A tyrosine on one of the target's strands lay in the thick of the site, between an aspartate and a glycine-proline loop. The target was a YmaF family protein from Sporomusaceae, possibly a single domain of it, and the binder was an antibody Fv with a heavy chain (HC) and a light chain (LC). Every structure and binding outcome here was computed from a model of the interface, not measured.

Target sequence: MFMKEEDRKGPVMDERDTCRELVHVHIYQTITQVADGHNHSILGVSAPARMTNGTHVHCLKGRTSFVEGHWHAYDVYTGPAVSMGDGTHIHYYNGTTSEVEDHEHDFSGATNVAPDIIRAQVKNNLPREDEE

Starting Fv: VH: DVQLQESGPSLVKPSQTLSLTCSVTGDSITSDVWSWIRKFPGNRLEYMGYVDTSGDTFYNPSLKSRISITRDTSKNQYYLDLNSVTTEDTATYYCANIFKGYWGQGTLVTVSA VL: DIVLTQSPATLSVTPGNSVSLSCRASQSVKNLLHWYQQKSHESPRLLIKYAMELESGIPSRFRGRGRGTRFRLSINSVETEDFGMYFCQQIFVDPSTFGGGTKLEIK

This is the structural model for those sequences.
Amino acid sequence: MFMKEEDRKGPVMDERDTCRELVHVHIYQTITQVADGHNHSILGVSAPARMTNGTHVHCLKGRTSFVEGHWHAYDVYTGPAVSMGDGTHIHYYNGTTSEVEDHEHDFSGATNVAPDIIRAQVKNNLPREDEE
Amino acid sequence: DVQLQESGPSLVKPSQTLSLTCSVTGDSITSDVWSWIRKFPGNRLEYMGYVDTSGDTFYNPSLKSRISITRDTSKNQYYLDLNSVTTEDTATYYCANIFKGYWGQGTLVTVSA
Amino acid sequence: DIVLTQSPATLSVTPGNSVSLSCRASQSVKNLLHWYQQKSHESPRLLIKYAMELESGIPSRFRGRGRGTRFRLSINSVETEDFGMYFCQQIFVDPSTFGGGTKLEIK
């Protein structure tokens, strides 16, 4: 049983493909706020874009650094893409870790840059230009 | 500084089409997502739909095929058409960008015979 | 659709006291929940985005907390300008949905 591709784009096209979509991720890092006399580091790679409400966001999920004999979990979505004006974007995020040993930590930050979402590519050898 | 302003008739008869315009200044409508939201008497808010940067639309299934959202990029405006209205469509209609928190002032549309 | 239930429906408070408003979602919306204030004859005003991020220009007496299905908006030392309607909105699943609102009124 096969699902037919129903992106309304029957055959592979070139001239009407003025956009392309790339599956992309962001790297993120931040330091939590102090709680219970300490803080933690957060570092990771986001999930791929989730499209919602006509824009996209990314899930940031993981564990904090191990400090004072424990770590916390986090599982939050970023805000929408914020354009850098050069075909790239970042996402801001704000969240709270899981509660461990009667405390939790707030954290915030911005992801690294990634290229703007472009409609699906006609060929898979399109160049990548997401670095400075 | 981004501003949104709704315009259109304040009174529409049942079975007619409710048509509204949102004029956007301070930003291009092709660079963001623009929504229509309505508030019924009694403070119930309903998200109606949006048009995205590519001109693609999403419509709340609750409105079925009665809703259409379009845009005119040369005028920097986007539009709401709601077909076959009834008195239950009486509401204050807002154009908005929900991610940036931009809302028009709202326009009350009354549907009455 | 995700149903958001706000409680209480009405909350009477004397200025200077603190309050907490509740929003409960019928399923997890993660942290993708916004809070709005709407005064009579005005458009909604965004207060808190993504459950806890204070919007620029909003006084620090407002604070959002929560994740998943349970969210709260706190107002520390309510001022007379804070009276009005408060709504939560989820932006996790299309269509976005709003809570029924909490009316904050002078006691």

Numbering runs sequentially along each chain. Residues marked HC or LC are the binder's, and all others are the target's.

That tyrosine, Tyr77, was surrounded by LC Lys30, LC Asn31, LC Leu32 and LC Phe92, while HC Val33, HC Tyr50 and HC Asp52 gathered around the loop residue Gly54. Each candidate was compared with the parent sequence, the best design up to that point.

## Candidate 1

Binding with HC Y50N+D56K and LC K30E+Y50W was predicted to worsen. In CDR-H2, the smaller asparagine only grazed Asn53 and Gly54, losing the tyrosine's hydrogen bond to the Gly54 backbone. In CDR-L1, glutamate turned a salt bridge with Asp75 into a meeting of like charges. Either could have outweighed the new bridge from LC Arg67 to Asp75. LC Trp50 still covered Gly79 and Pro80, and HC position 56 remained peripheral.

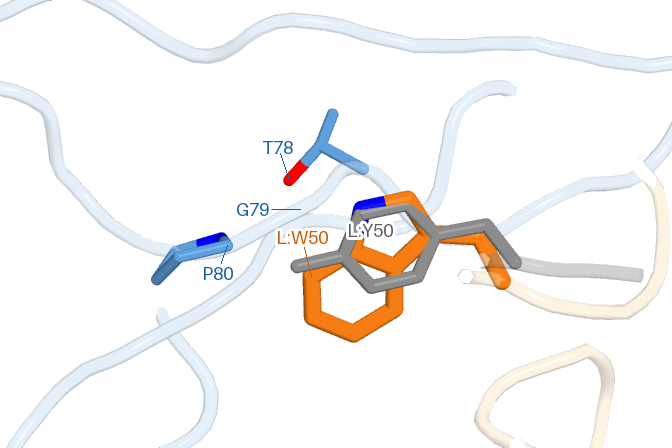
LC Y50W near target Thr78, Gly79 and Pro80, with the old side chain gray, the new one orange and target residues blue. In every panel, a dashed line is a polar contact in that particular model; the description keeps to bonds found in a majority of the models.

## Candidate 2

Following HC V33E+D52N, the complex was predicted to be far less stable. Both original residues had rested against Gly54, but no reliable arrangement emerged for the variant. A glycine offers no side chain to pair with a charge, so glutamate in CDR-H1 was a plausible, unproven culprit.

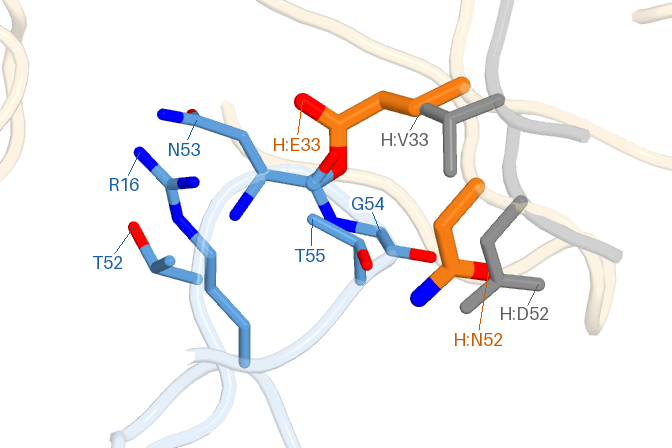
HC V33E+D52N with target Thr52, Asn53, Gly54 and Thr55.

## Candidate 3

The predicted effect of HC F99I and LC Y50F on binding was roughly neutral. In CDR-H3, isoleucine kept contact with Thr55 and Pro80, while neighboring HC Ile98 took over at Asn53. In CDR-L2, phenylalanine covered Gly79 and Pro80 as tyrosine had, suggesting that the hydroxyl added little. The parent sequence stayed.

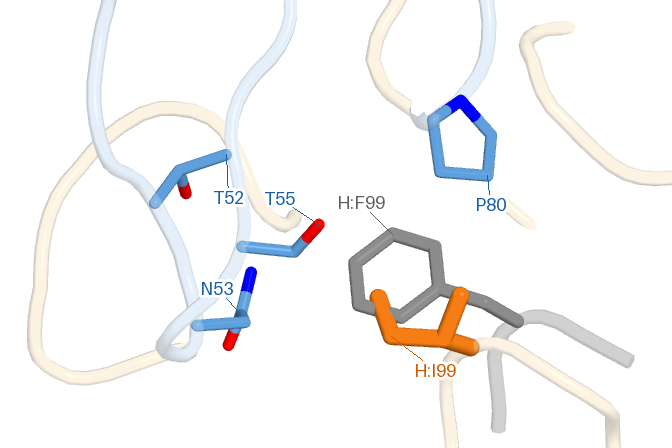
HC F99I with target Thr52, Asn53, Thr55 and Pro80.

## Candidate 4

For LC V29I+V93T, the calculation gave tighter binding. Position 29 in CDR-L1 had no lasting contact before or after, and the threonine in CDR-L3 only brushed Arg50 and Thr52. Elsewhere, LC Arg67 gained a salt bridge with Glu104 and LC Lys30 settled against Asp75, although LC Ile91 lost its backbone hydrogen bonds. Any benefit was probably indirect. Both replacements entered the parent sequence.

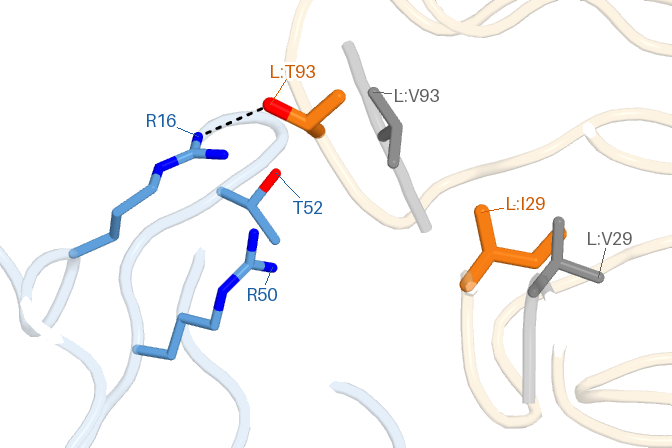
LC V29I+V93T with target Arg16, Arg50 and Thr52.

## Candidate 5

In the variant with HC Y50T and LC Y50D+I91H+D94M, the modeled bond with the target was far weaker than in the parent sequence. The tyrosines had covered Asn53 and Gly54 on one side and Gly79 and Pro80 on the other, and LC Asp94 had hydrogen-bonded to Asn53. None of the new residues kept a steady contact, and the Fv repositioned. Small polar side chains probably could not replace the rings' broad surfaces.

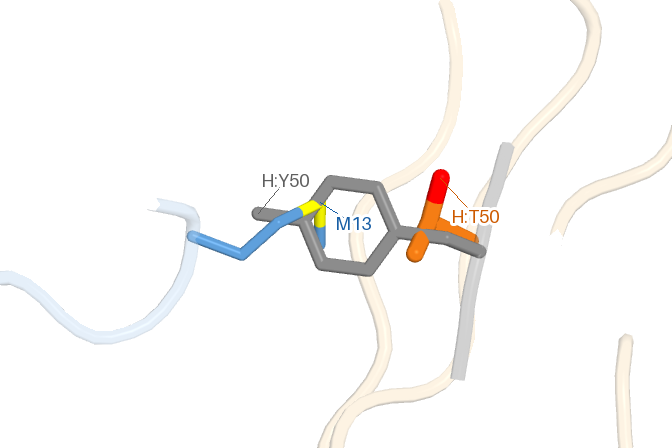
HC Y50T with target Met13, the old binder overlaid on the new pose.

## Candidate 6

Binding with LC F92D+D94S was predicted to worsen. In CDR-L3, aspartate formed a salt bridge with Arg50 but gave up the phenyl ring's packing against Arg50 and Tyr77. Serine lost the hydrogen bonds to Asn53, and the Fv shifted. The new charge pair apparently did not repay these losses.

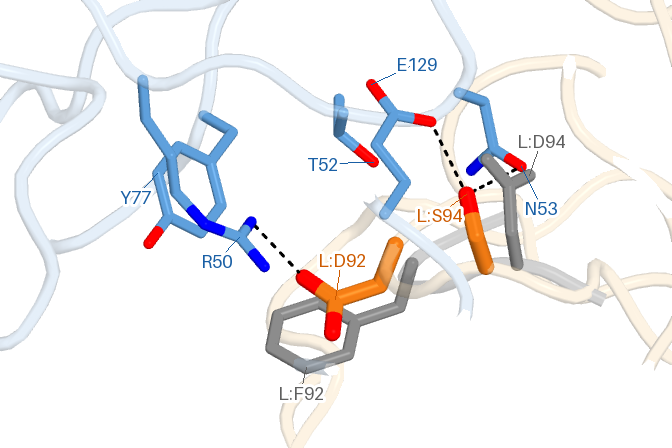
LC F92D+D94S with target Arg50, Thr52, Asn53 and Tyr77.

## Candidate 7

Following HC D52L and LC K30H+T93V+S96D, the modeled complex was less stable. Histidine reduced the Asp75 salt bridge to a hydrogen bond. Leucine still met Gly54, valine stayed marginal, and LC Asp96 gained a hydrogen bond to Asn53. However, the Fv moved, separating HC Tyr50 from Gly54 and HC Phe99 from Pro80, which may have cost more than the new bond supplied.

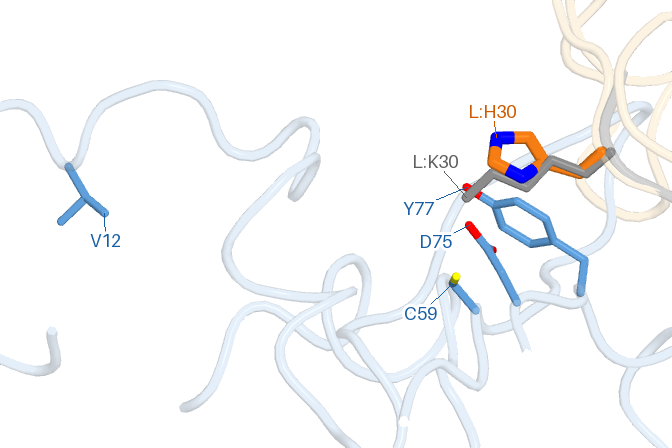
LC K30H with target Val12, Cys59, Asp75 and Tyr77.

## Candidate 8

The computed effect of LC N31Y+E53N on binding was strongly negative. LC Asn31 had nestled against Val76 and Tyr77, hydrogen-bonding to the latter's backbone, while LC Glu53 had touched Asn94. The variant could not be placed with confidence. A bulky ring may not have fitted where a short amide reached the strand.

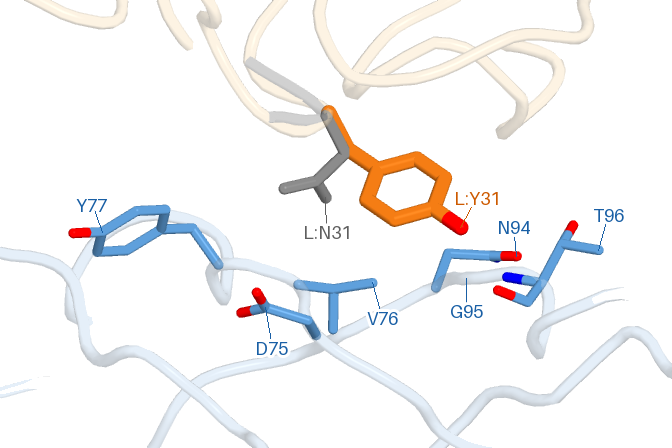
LC N31Y overlaid on the earlier design's pose, with target Asp75, Val76, Tyr77 and Asn94.

## Candidate 9

For HC Y50S and LC K30A+L32W+F92Q, the prediction was much weaker binding. These replacements removed the ring at Gly54 and altered much of the pocket around Tyr77 at once. No trustworthy model of the complex resulted, so lost packing and crowding by tryptophan remained only possible explanations.

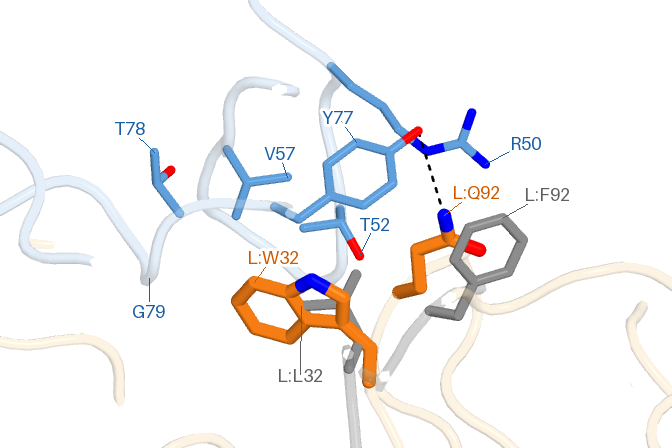
LC L32W+F92Q with target Arg50, Thr52, Val57 and Tyr77.

## Candidate 10

In the LC M52S+F92W variant, the predicted bond was weaker than in the parent sequence. In CDR-L2, serine exchanged methionine's packing against Asn94, Gly95 and Asp106 for a hydrogen bond to Asn94. Tryptophan preserved contact with Arg50 and Tyr77, but the bridge from LC Arg67 to Glu104 disappeared. The contacts did not single out either replacement.

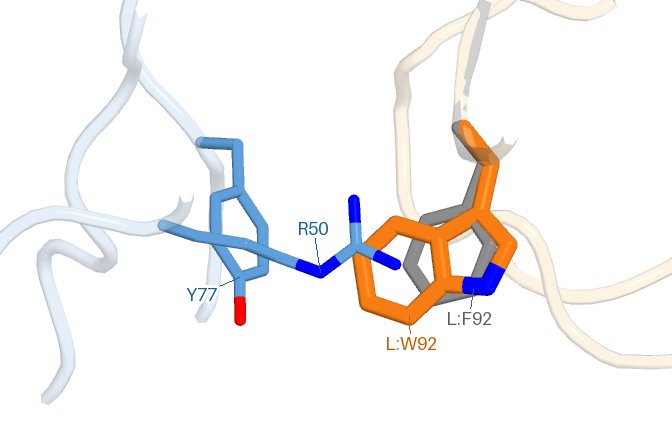
LC F92W with target Arg50 and Tyr77.

## Candidate 11

Binding with LC K30Y+E53Q was predicted to hold about level. Tyrosine lost the salt bridge but still lay against Asp75 and Tyr77, while glutamine hydrogen-bonded to Asn94 and LC Thr93 to Arg50. A positive charge at LC position 30 thus seemed dispensable in this combination. Neither replacement was kept.

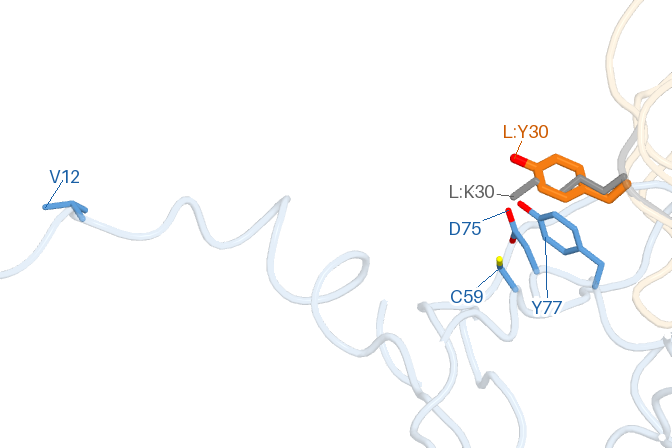
LC K30Y with target Val12, Cys59, Asp75 and Tyr77.

## Candidate 12

Following HC F99H and LC L32M, the complex was computed to be more stable. Histidine retained phenylalanine's contacts with Asn53, Thr55 and Pro80 and added a hydrogen bond to the Asn53 backbone, as a ring bearing nitrogen can. The longer, flexible methionine reached Val57 as well as Tyr77. Either could have helped, and both joined the parent sequence.

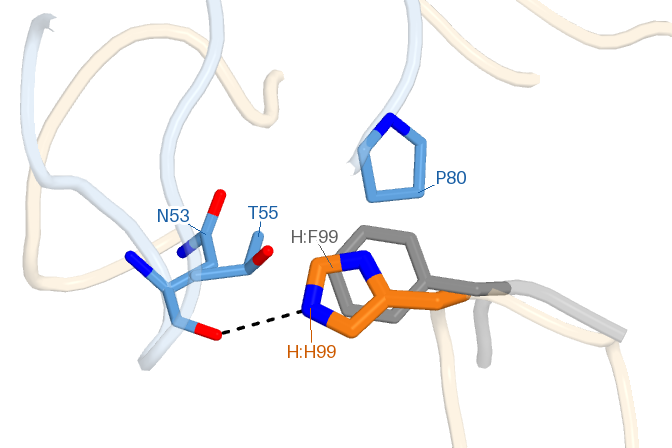
HC F99H with target Asn53, Thr55 and Pro80.

## Candidate 13

The modeled effect of HC Y50L and LC M52G on binding was about neutral. Leucine lost the backbone hydrogen bond but still covered Asn53 and Gly54 as the Fv shifted, suggesting that hydrophobic bulk mattered more there. Glycine gave up contact with Gly95 and Asp106, so the methionine was evidently not essential. The parent sequence was unchanged.

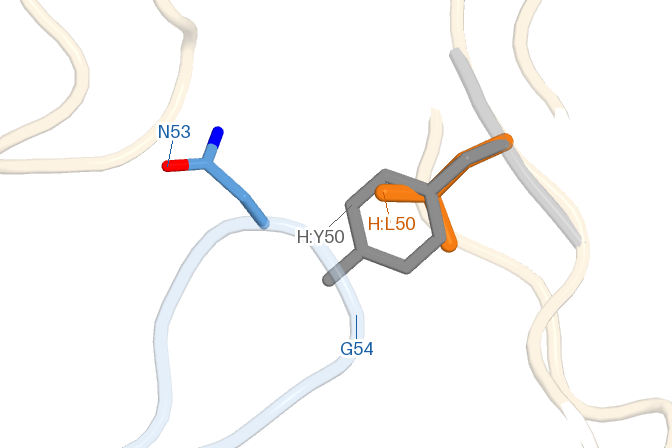
HC Y50L with target Asn53 and Gly54, the old binder overlaid on the new pose.

## Candidate 14

For HC Y50E+H99A and LC F92L+T93A, the calculation gave far weaker binding. Glutamate touched Asn53 but left Gly54, and alanine lost all of the histidine's contacts. Leucine still met Arg50 and Tyr77, while LC Ala93 gave up only glancing contacts. The heavy chain's loosened hold on the Asn53 loop was the likelier cause.

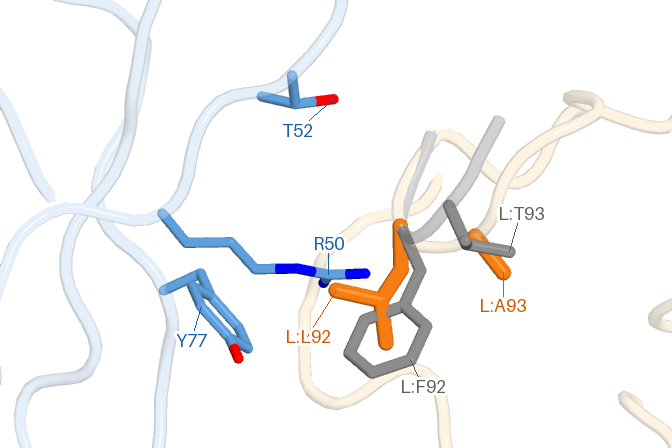
LC F92L+T93A with target Arg50, Thr52 and Tyr77.

## Candidate 15

In the variant with HC T57I and LC A51V+F92Y+P95N, the predicted bond was stronger than in the parent sequence. Only LC position 92 steadily touched the target, and tyrosine repeated phenylalanine's contacts with Arg50 and Tyr77. As the Fv resettled, LC Asn31 regained packing against Tyr77, LC Arg65 bridged to Glu104, and the LC Thr93 backbone bonded to Asn53. Removing a proline may have let CDR-L3 adjust, though no replacement was tested alone. All were carried forward.

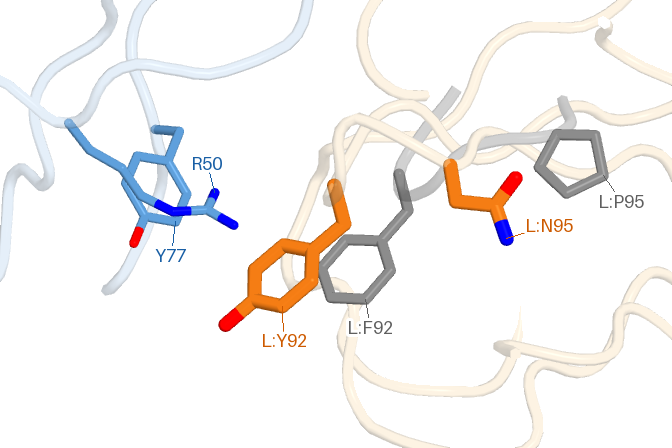
LC F92Y+P95N with target Arg50 and Tyr77.

## Candidate 16

Binding with HC Y50A+H99R was predicted to worsen sharply. Alanine no longer reached Asn53 or Gly54, and arginine bonded to Thr55 instead of the Asn53 backbone. The Fv moved, losing CDR-L3 backbone bonds and the bridge from LC Arg67 to Glu104. Once more, a loosened hold on the Asn53 loop probably contributed.

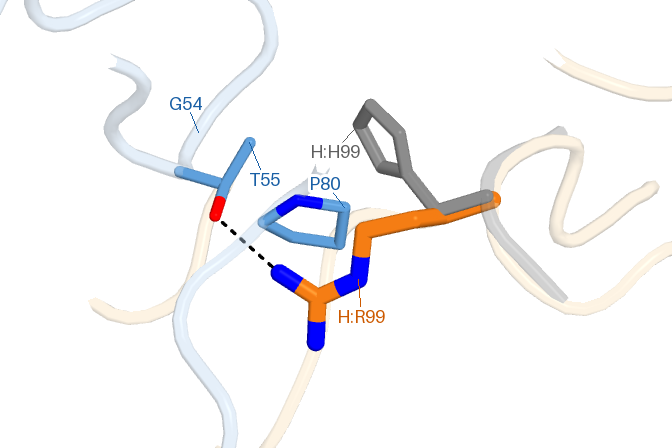
HC H99R with target Gly54, Thr55 and Pro80, the old binder overlaid on the new pose.

## The final design

Candidate 15 was the best overall, with a confidently modeled interface and predicted binding far better than at the start. It carried HC T57I+F99H and LC V29I+L32M+A51V+F92Y+V93T+P95N.

Final Fv: VH: DVQLQESGPSLVKPSQTLSLTCSVTGDSITSDVWSWIRKFPGNRLEYMGYVDTSGDIFYNPSLKSRISITRDTSKNQYYLDLNSVTTEDTATYYCANIHKGYWGQGTLVTVSA VL: DIVLTQSPATLSVTPGNSVSLSCRASQSIKNMLHWYQQKSHESPRLLIKYVMELESGIPSRFRGRGRGTRFRLSINSVETEDFGMYFCQQIYTDNSTFGGGTKLEIK

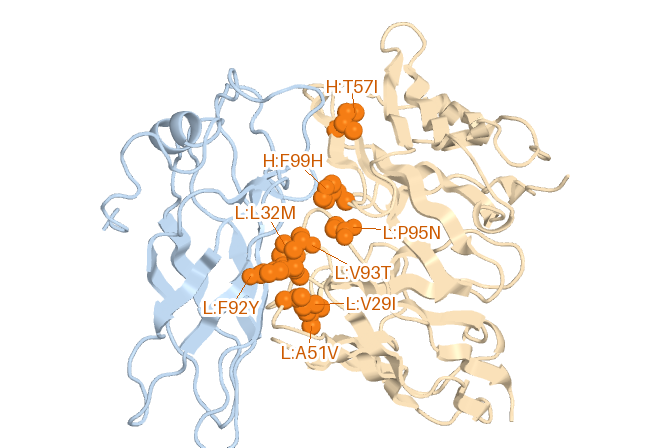
The final complex, with the target pale blue, the binder pale orange and side chains that differ from the start as orange spheres.

## What the predictions favored

Because replacements came in groups, these preferences remain inferences. Around Asn53 and Gly54, the predictions favored a bulky, largely hydrophobic residue at HC position 50, either tyrosine or leucine, with HC Val33 and HC Asp52 alongside. Histidine at HC position 99 and aspartate at LC position 94 supplied hydrogen bonds to that loop's backbone.

Around Tyr77, they favored a compact asparagine at LC position 31, a flexible methionine at 32, tyrosine or phenylalanine at 92, and lysine or tyrosine at 30, facing Asp75. An aromatic ring at LC position 50 suited Gly79 and Pro80, and the framework residues LC Arg65 and LC Arg67 complemented the acidic Glu104 and Asp106.

The predictions argued against negative charge facing Asp75 or in place of HC Val33, a large ring at LC position 31, and alanine or arginine at HC position 99. Most consistently, they disfavored trading the rings at HC position 50 and LC position 92 for small or polar side chains, even when a salt bridge was gained.